# Refining a minibinder against a nucleotidyltransferase domain protein

The target is a polymerase beta nucleotidyltransferase domain-containing protein from Gammaproteobacteria.

Target sequence: MSATVSQQLAKFLTADPGVRLAILFGSAAGKEPLRVDSDVDIAVARAGPLGAADKLALMDALAGITGRPVDVVDLLTAGEPLRGEILTKGHRLVVRDKALLARLMSRHMCDVADFLPIRNRILEQRRRQANLPQIASTTRNPK

The site is mostly helical. Target Ala102, Met105 and Met109 give it a nonpolar middle, bordered by Arg92 on a strand, Lys98 and Asp114. The binder is a helical protein of 64 residues.

Starting binder: QMSIREQFLAARRILIRAYRRNGASRESFKRMLRQIVREFPGLRRYYDFFAEFFEVLIDALEER

Here is the predicted structure of the unmutated complex.
């Protein structure tokens, strides 16, 4: 997605004082040009859960900026693996609450670490029946 | 043998404590991260994530 559109998204979301974090993710956050039929994905964190009306209002306003449909995800309630994608591969538009971002990143790492022993045990059982590759590691976002 | 979770939490504690005591520069921070990954080899796969996480954490602490 163009740097100009990203800057306009960041300006609009920064103007909303209730937005603690806003992160562009999915194909729009990648380095390749967006396909013509791709939606834009944005994760938003406010003080509490996003209501349906809040989500719809954000989707409508942000679509006016991007010229494309925008999906809005509530970052506070997002689960893995979606949360990991947002935090590790996303492009940060608004970071008003850096302590919250740090807490979410710490929670993500702890959840991944807690899950690895269970996944390794399942893969070990399957490997005794067939030879399967190890669990792929999560790659970090580029700087 | 420490789990990945235990290694991460220990590394986080060490970095926060070192920052609070010394106000570590960006250069000493990079050196400390390399030392931590040697001490906690399970974190090597997550080095870039952990480095970015700690930069965010430092920024949060500086804005108090």
């Amino acid at each position: 997605m163009s740097a100009t559109v990203s800057q306009q998204l960041a300006k609009f979301l920064t103007a909303d004082p209730g937005v603690r974090l806003a992160i562009l993710f999915g194909s729009a956050a990648g380095k390749e040009p967006l396909r013509v039929d791709s939606d834009v994905d944005i994760a938003v964190a406010r003080a509490g859960p996003l209501g349906a009306a809040d989500k719809l209002a954000l989707m409508d306003a942000l679509a006016g900026i991007t010229g494309r449909p925008v999906d809005v995800v509530d970052l506070l309630t997002a689960g893995e693996p979606l949360r990991g994608e947002i935090l590790t591969k996303g492009h940060r538009l608004v970071v008003r609450d850096k302590a919250l971002l740090a807490r979410l990143m710490s929670r993500h790492m702890c959840d991944v670490a807690d899950f690895l022993p269970i996944r390794n045990r399942i893969l070990e059982q399957r490997r005794r029946q067939a030879n399967l590759p190890q669990i792929a590691s999560t790659t970090r976002n580029p700087k | 043998q420490m789990s990945i979770r235990e290694q991460f939490l220990a590394a986080r504690r060490i970095l926060i404590r070192a920052y609070r005591r010394n106000g570590a520069s960006r250069e000493s921070f990079k050196r400390m991260l390399r030392q931590i990954v040697r001490e906690f080899p399970g974190l090597r796969r997550y080095y870039d994530f952990f480095a970015e996480f700690f930069e965010v954490l430092i920024d949060a602490l500086e804005e108090r």

Nothing here is measured in a laboratory: both the structures and the effects of replacements are computed predictions. Each mutant is built on the current lead, the best design so far, and compared with it.

## Arg12Tyr/Phe53Trp

Binder Arg12, in helix 1, hydrogen bonds to target Ser106, while Phe53, in helix 3, rests against target Ala102, Met105 and Ser106. Replacing both is expected to hurt badly, and the pair is dropped. The mutant has no reliable placement on the target. Crowding or the missing hydrogen bond could be responsible.

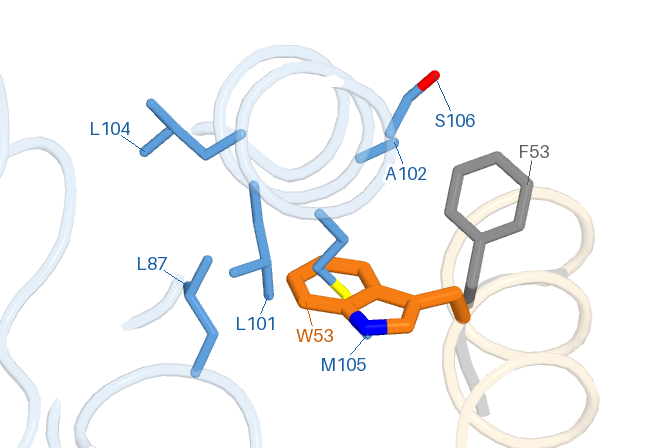
Phe53Trp, overlaid on the earlier pose, near target Ala102, Met105 and Ser106, with the old side chain gray, the new one orange and target residues blue. Each close-up shows one of several predicted models, with close polar atoms joined by dashes; the text counts only contacts that most of the models share.

## Phe53Met/Glu63Tyr

This mutant exchanges the Phe53 ring for a flexible chain and replaces Glu63, which forms a salt bridge from the end of helix 3 to target Lys98. It is also expected to hurt greatly and is discarded. Met53 keeps target Met105 and Ser106 but loses Ala102, and Tyr63 finds no lasting partner. Methionine may fill the space less well than a ring, though either replacement could be at fault.

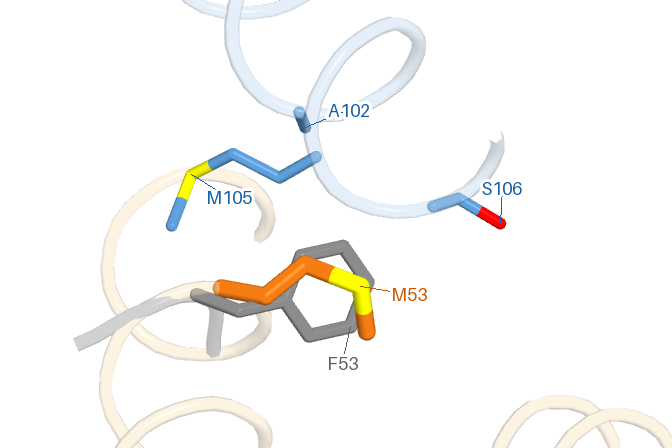
Phe53Met beside target Ala102, Met105 and Ser106.

## Glu52Arg

Binder Glu52, in helix 3, forms a salt bridge with target Arg92 and touches Met105. Reversing its charge is expected to make little difference, so glutamate stays. Arg52 hydrogen bonds to the backbone of target Thr88 and Gly90, which may compensate for bringing a positive charge near Arg92.

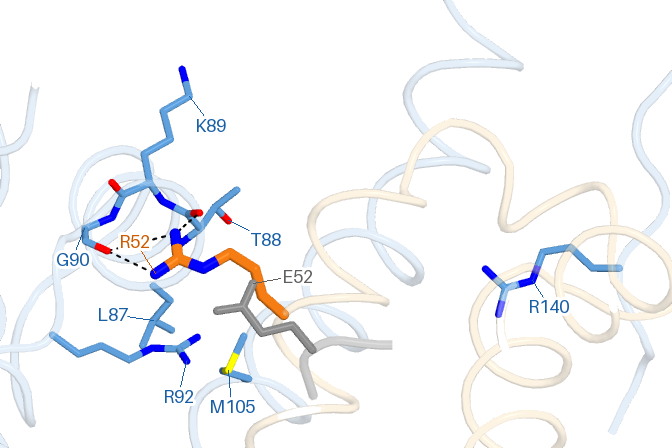
Glu52Arg with target Thr88, Gly90, Arg92 and Met105.

## Glu52Asp

Here the acid facing target Arg92 and Met105 is shortened by one carbon. The replacement is expected to help, and this mutant becomes the current lead. Asp52 keeps both the salt bridge and the Met105 contact. With fewer rotatable bonds, it may hold its charge in place at less cost.

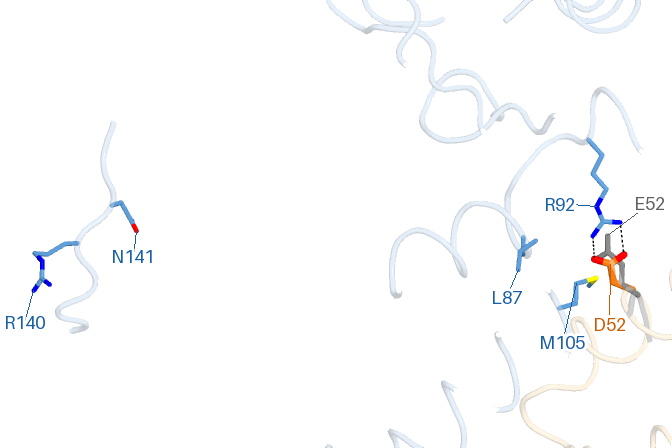
Glu52Asp with target Leu87, Arg92 and Met105.

## Phe8Tyr/Leu57Lys/Glu63Asp

Binder Phe8, in helix 1, lies across target Ser106, Met109 and Cys110. In helix 3, Leu57 grazes target Ala102 and Glu63 pairs with Lys98. Together the replacements are expected to hurt severely, and none is kept. No dependable pose emerges, so contacts cannot identify the cause, although making two nonpolar positions more polar is a plausible one.

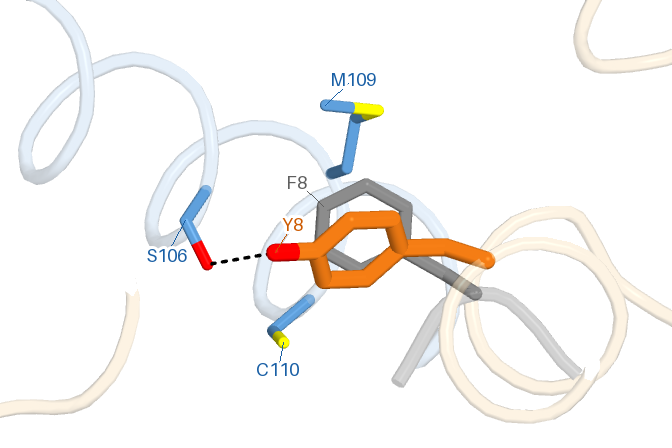
Phe8Tyr with target Ser106, Met109 and Cys110.

## Ile4Leu/Asp59Glu

Binder Ile4, in helix 1, touches target Ala113, and Asp59, in helix 3, leans on target Lys98. These conservative replacements are expected to help, and both enter the current lead. Leu4 now reaches Met109 as well as Ala113, while Glu59 stays against Lys98. Wider nonpolar coverage may explain the gain, as may the greater helix preference of both new residues.

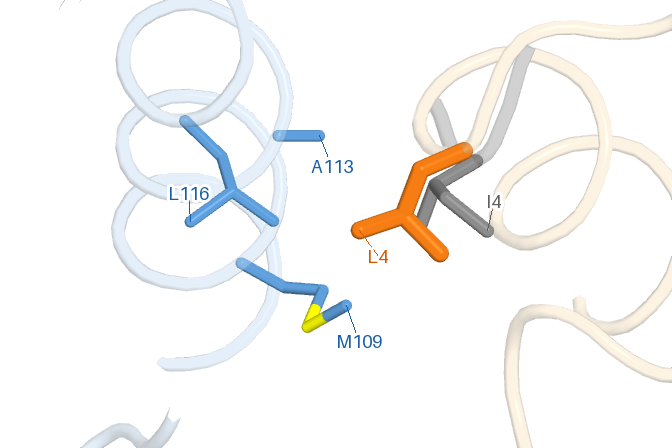
Ile4Leu with target Met109, Ala113 and Leu116.

## Tyr46Phe/Phe50Leu/Phe53Tyr

Tyr46, in a binder loop, contacts target Met109, Val112 and Asn141. In helix 3, Phe50 has no persistent target partner, and Phe53 now touches Ala102 and Met105. The combination is expected to help and becomes the current lead.

Phe46 trades target Asn141 for Leu116, and Tyr53 adds Ser106. Leu50 remains off the interface, and binder Leu9 loses target Cys110. A ring without a hydroxyl plausibly suits the nonpolar patch around Val112, while tyrosine may suit the more polar spot near Ser106. Their separate contributions are unknown.

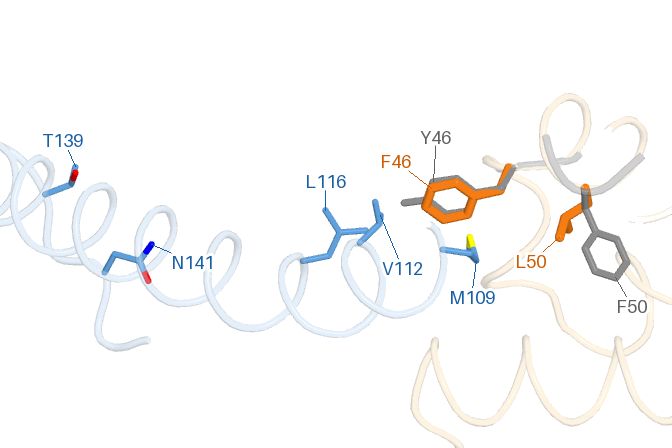
Tyr46Phe and Phe50Leu, with target Met109, Val112, Leu116 and Asn141.

## Asp52Tyr

A neutral ring replaces the binder aspartate that pairs with target Arg92 and touches Met105. This is expected to hurt, so Asp52 remains. Tyr52 still touches both residues and hydrogen bonds to Arg92, but these contacts apparently do not match a compact salt bridge.

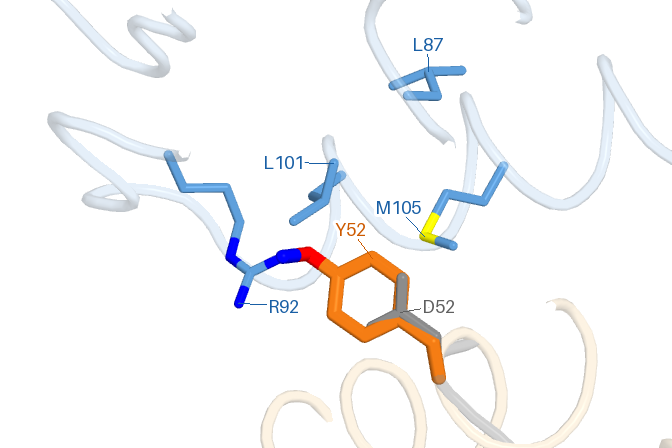
Asp52Tyr with target Leu87, Arg92, Leu101 and Met105.

## Phe46Ile/Val56Met/Glu63Trp

Binder Phe46 covers target Met109, Val112 and Leu116. Val56, in helix 3, nestles against target Leu101, Ala102 and Met105, and Glu63 pairs with Lys98. This mutant is expected to hurt considerably and is set aside. Ile46 retains only Met109, Met56 shifts to Lys98 and Leu101, and Trp63 makes no sustained contact. Poorer fit at both nonpolar patches is a likely contributor.

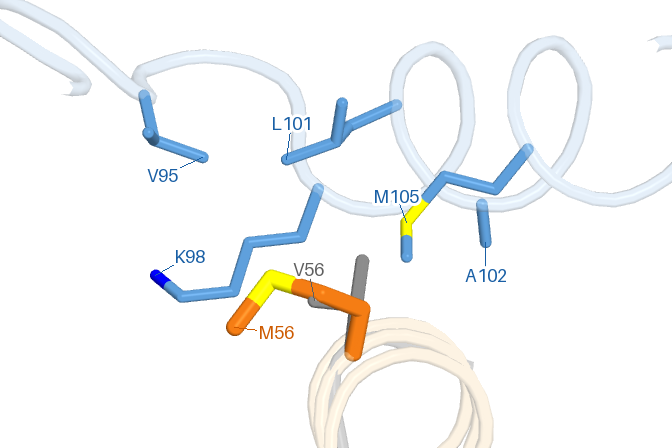
Val56Met, with the old binder overlaid on the new pose, near target Lys98, Leu101, Ala102 and Met105.

## Phe8His/Leu57His

Histidines replace binder Phe8, which spans target Ser106, Met109 and Cys110, and Leu57, which skims Ala102. The pair is expected to hurt and is not adopted. His8 hydrogen bonds to Ser106 and keeps Met109 but loses Cys110, while His57 sits more firmly against Ala102. The new hydrogen bond may not repay the cost of burying polar rings.

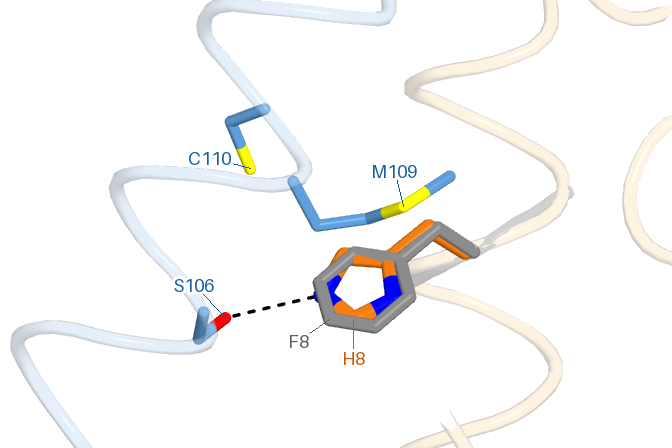
Phe8His with target Ser106, Met109 and Cys110.

## Arg5Lys

Binder Arg5, in helix 1, touches target Cys110 and forms a salt bridge with Asp114. Lysine is expected neither to help nor to hurt, and arginine is retained. Lys5 reproduces both interactions, suggesting that either long, positive side chain serves.

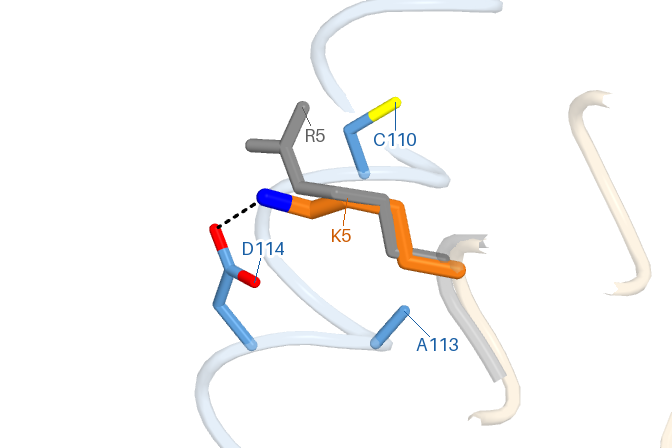
Arg5Lys with target Cys110, Ala113 and Asp114.

## Phe8Trp/Glu59Asp

This mutant enlarges the binder ring over target Ser106, Met109 and Cys110 and shortens the acid beside target Lys98. It is expected to hurt, leaving the current lead in place. Trp8 loses Cys110 despite its size, while Asp59 still meets Lys98. The larger ring may seat poorly, although the shorter acid could also contribute.

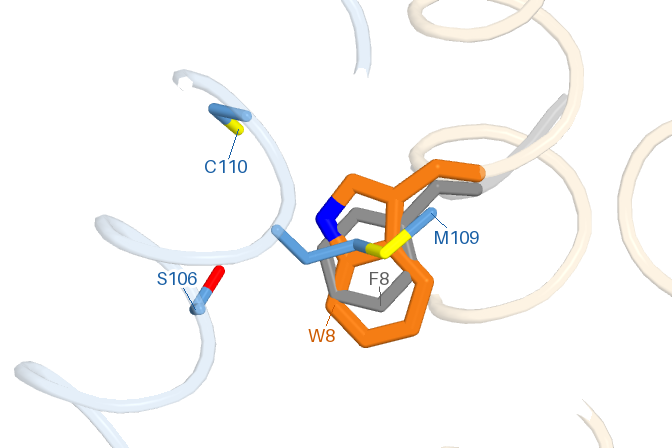
Phe8Trp with target Ser106, Met109 and Cys110.

## Phe8Tyr/Phe49Ala

Binder Phe8 gains a hydroxyl beside target Ser106, and Phe49, in helix 3, loses the ring that contacts target Thr88, Met105, His108 and Met109. These replacements are expected to hurt heavily and are rejected. Tyr8 preserves the old contacts and hydrogen bonds to Ser106, whereas Ala49 only brushes Met109. Binder Leu50 gains contact with Met109 as Leu4 loses it. The gap left by Phe49 is the likelier cause.

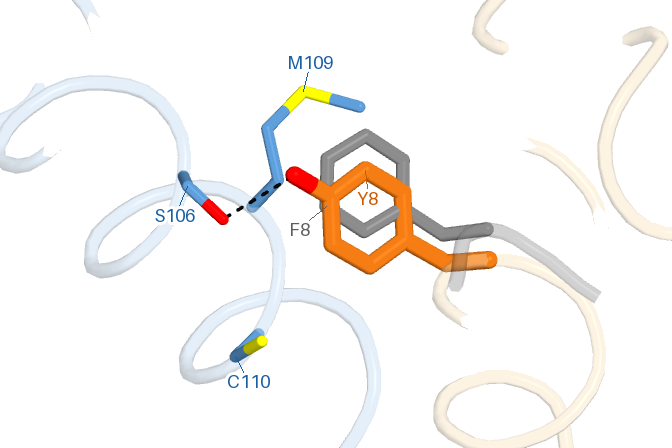
Phe8Tyr with target Ser106, Met109 and Cys110.

## Leu43Ala/Glu63Met

Leu43, in a binder loop, lightly touches target Met109, and Glu63 forms its salt bridge with Lys98. Replacing the two is expected to hurt a great deal, so both stay. Ala43 falls out of contact, and Met63 only grazes Lys98. Besides these losses, trimming Leu43 might loosen the binder's own packing, though the contacts cannot show that.

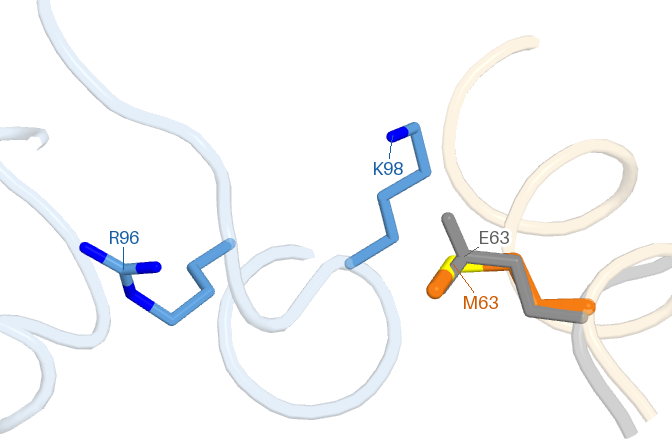
Glu63Met with target Arg96 and Lys98.

## Arg12Gln/Phe46Leu/Glu59Asp

In the current lead, Arg12 just reaches target Ser106, Phe46 covers Met109, Val112 and Leu116, and Glu59 rests on Lys98. The mutant is expected to hurt and goes no further. Gln12 remains marginal, Leu46 keeps only Met109, Asp59 makes weaker contact with Lys98, and binder Leu4 loses Met109. Like isoleucine, leucine at 46 seems too short to cover the patch, which may account for part of the decline.

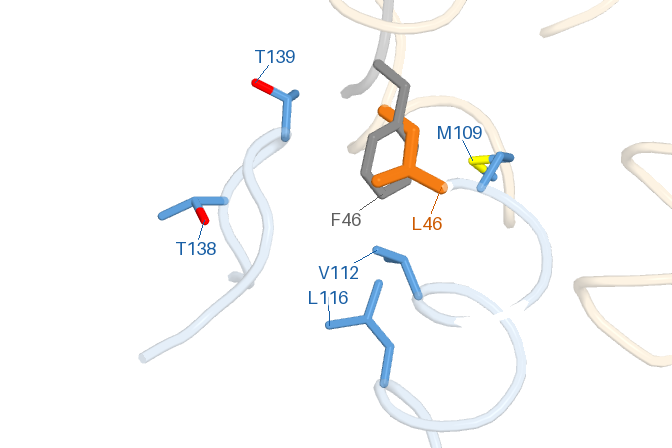
Phe46Leu with target Met109, Val112 and Leu116.

## Arg26Pro/Gln35Ala/Ala51Tyr

Binder Arg26 and Gln35 lie in helix 2 and Ala51 in helix 3, all without lasting target contacts. No appreciable effect is expected, and the current lead stands. The new residues also stay clear of the target, which probably explains the tolerance.

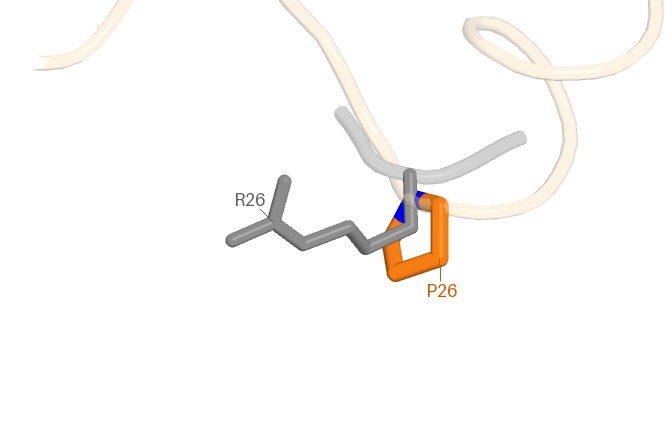
Arg26Pro, with no target residue near enough to draw.

## Leu57Val

Binder Leu57 makes only glancing contact with target Ala102. Valine is expected to perform about equally and is not taken up. It grazes Ala102 too, although binder Val56 loses target Met105. This peripheral position seems to accept a smaller nonpolar side chain.

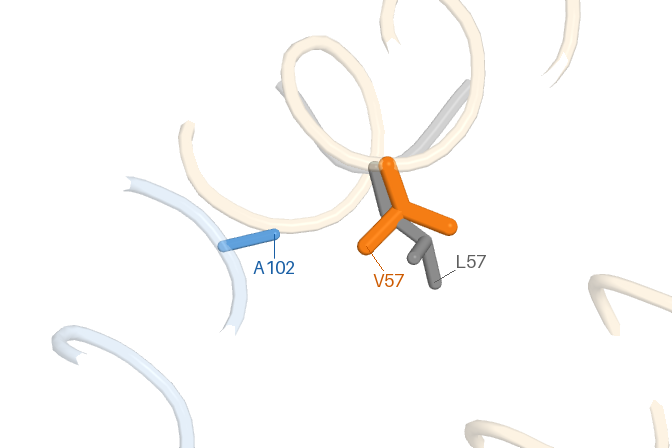
Leu57Val beside target Ala102.

## Asp52Tyr/Glu59Asp

Both replacements alter binder acids, Asp52 facing target Arg92 and Met105, and Glu59 facing Lys98. They are expected to hurt, and neither is carried forward. Tyr52 again trades the salt bridge for a hydrogen bond, while Asp59 keeps Lys98. Since Asp52Tyr is unfavorable alone, it could explain this result.

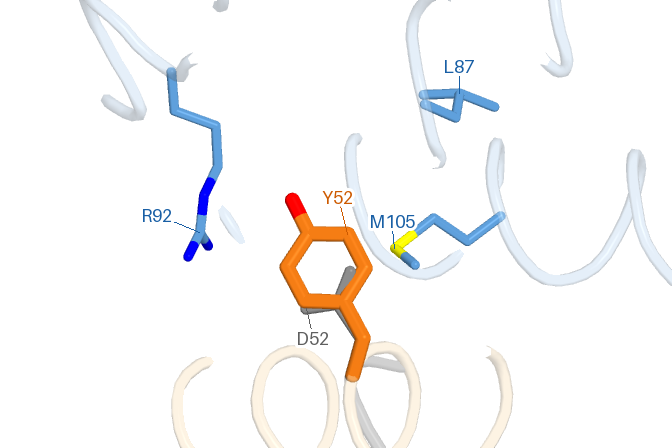
Asp52Tyr with target Leu87, Arg92 and Met105.

## Glu63Arg

This replacement reverses the binder charge paired with target Lys98. It is expected to leave binding essentially unchanged, and Glu63 is kept. Arg63 makes no stable target contact, so the salt bridge appears dispensable. Its loss alone is therefore unlikely to explain the earlier setbacks involving position 63.

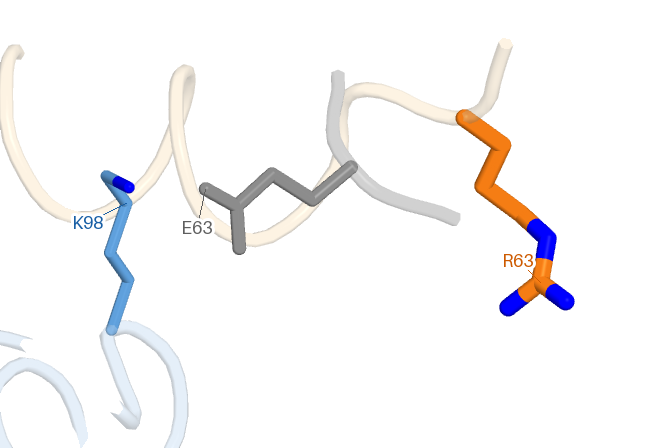
Glu63Arg near target Lys98.

## What this target wants from a binder

The best design carries Ile4Leu/Tyr46Phe/Phe50Leu/Glu52Asp/Phe53Tyr/Asp59Glu. It is predicted to be far better than the starting binder, with a confidently modelled interface.

Final binder: QMSLREQFLAARRILIRAYRRNGASRESFKRMLRQIVREFPGLRRFYDFLADYFEVLIEALEER

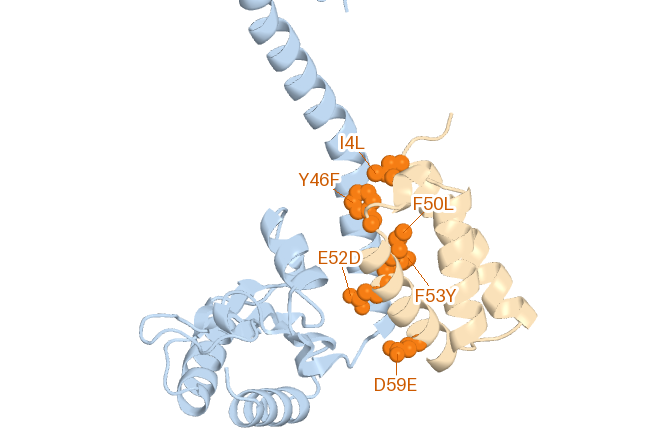
The final complex, with the target pale blue, the binder pale orange and side chains that differ from the start as orange spheres.

The predictions favor close nonpolar coverage of the target from Leu101 to Leu116. Binder Phe8, Phe46 and Phe49 surround target Met109, with Leu4 alongside, while Tyr53 and the compact Val56 cover target Ala102 and Met105. Around this core, they favor a short acid at binder position 52 for target Arg92 and accept arginine or lysine at position 5 for target Asp114. Binder Glu59, Ala60 and Glu63 flank target Lys98, although position 63 need not be acidic.

The predictions disfavor tyrosine at binder position 52. Less certainly, because these replacements come in combinations, they argue against removing the rings at 46 and 49, putting methionine or tryptophan at 53, lengthening Val56, or making Phe8 larger or more polar. An added hydrogen bond is no assurance of a predicted gain at this site.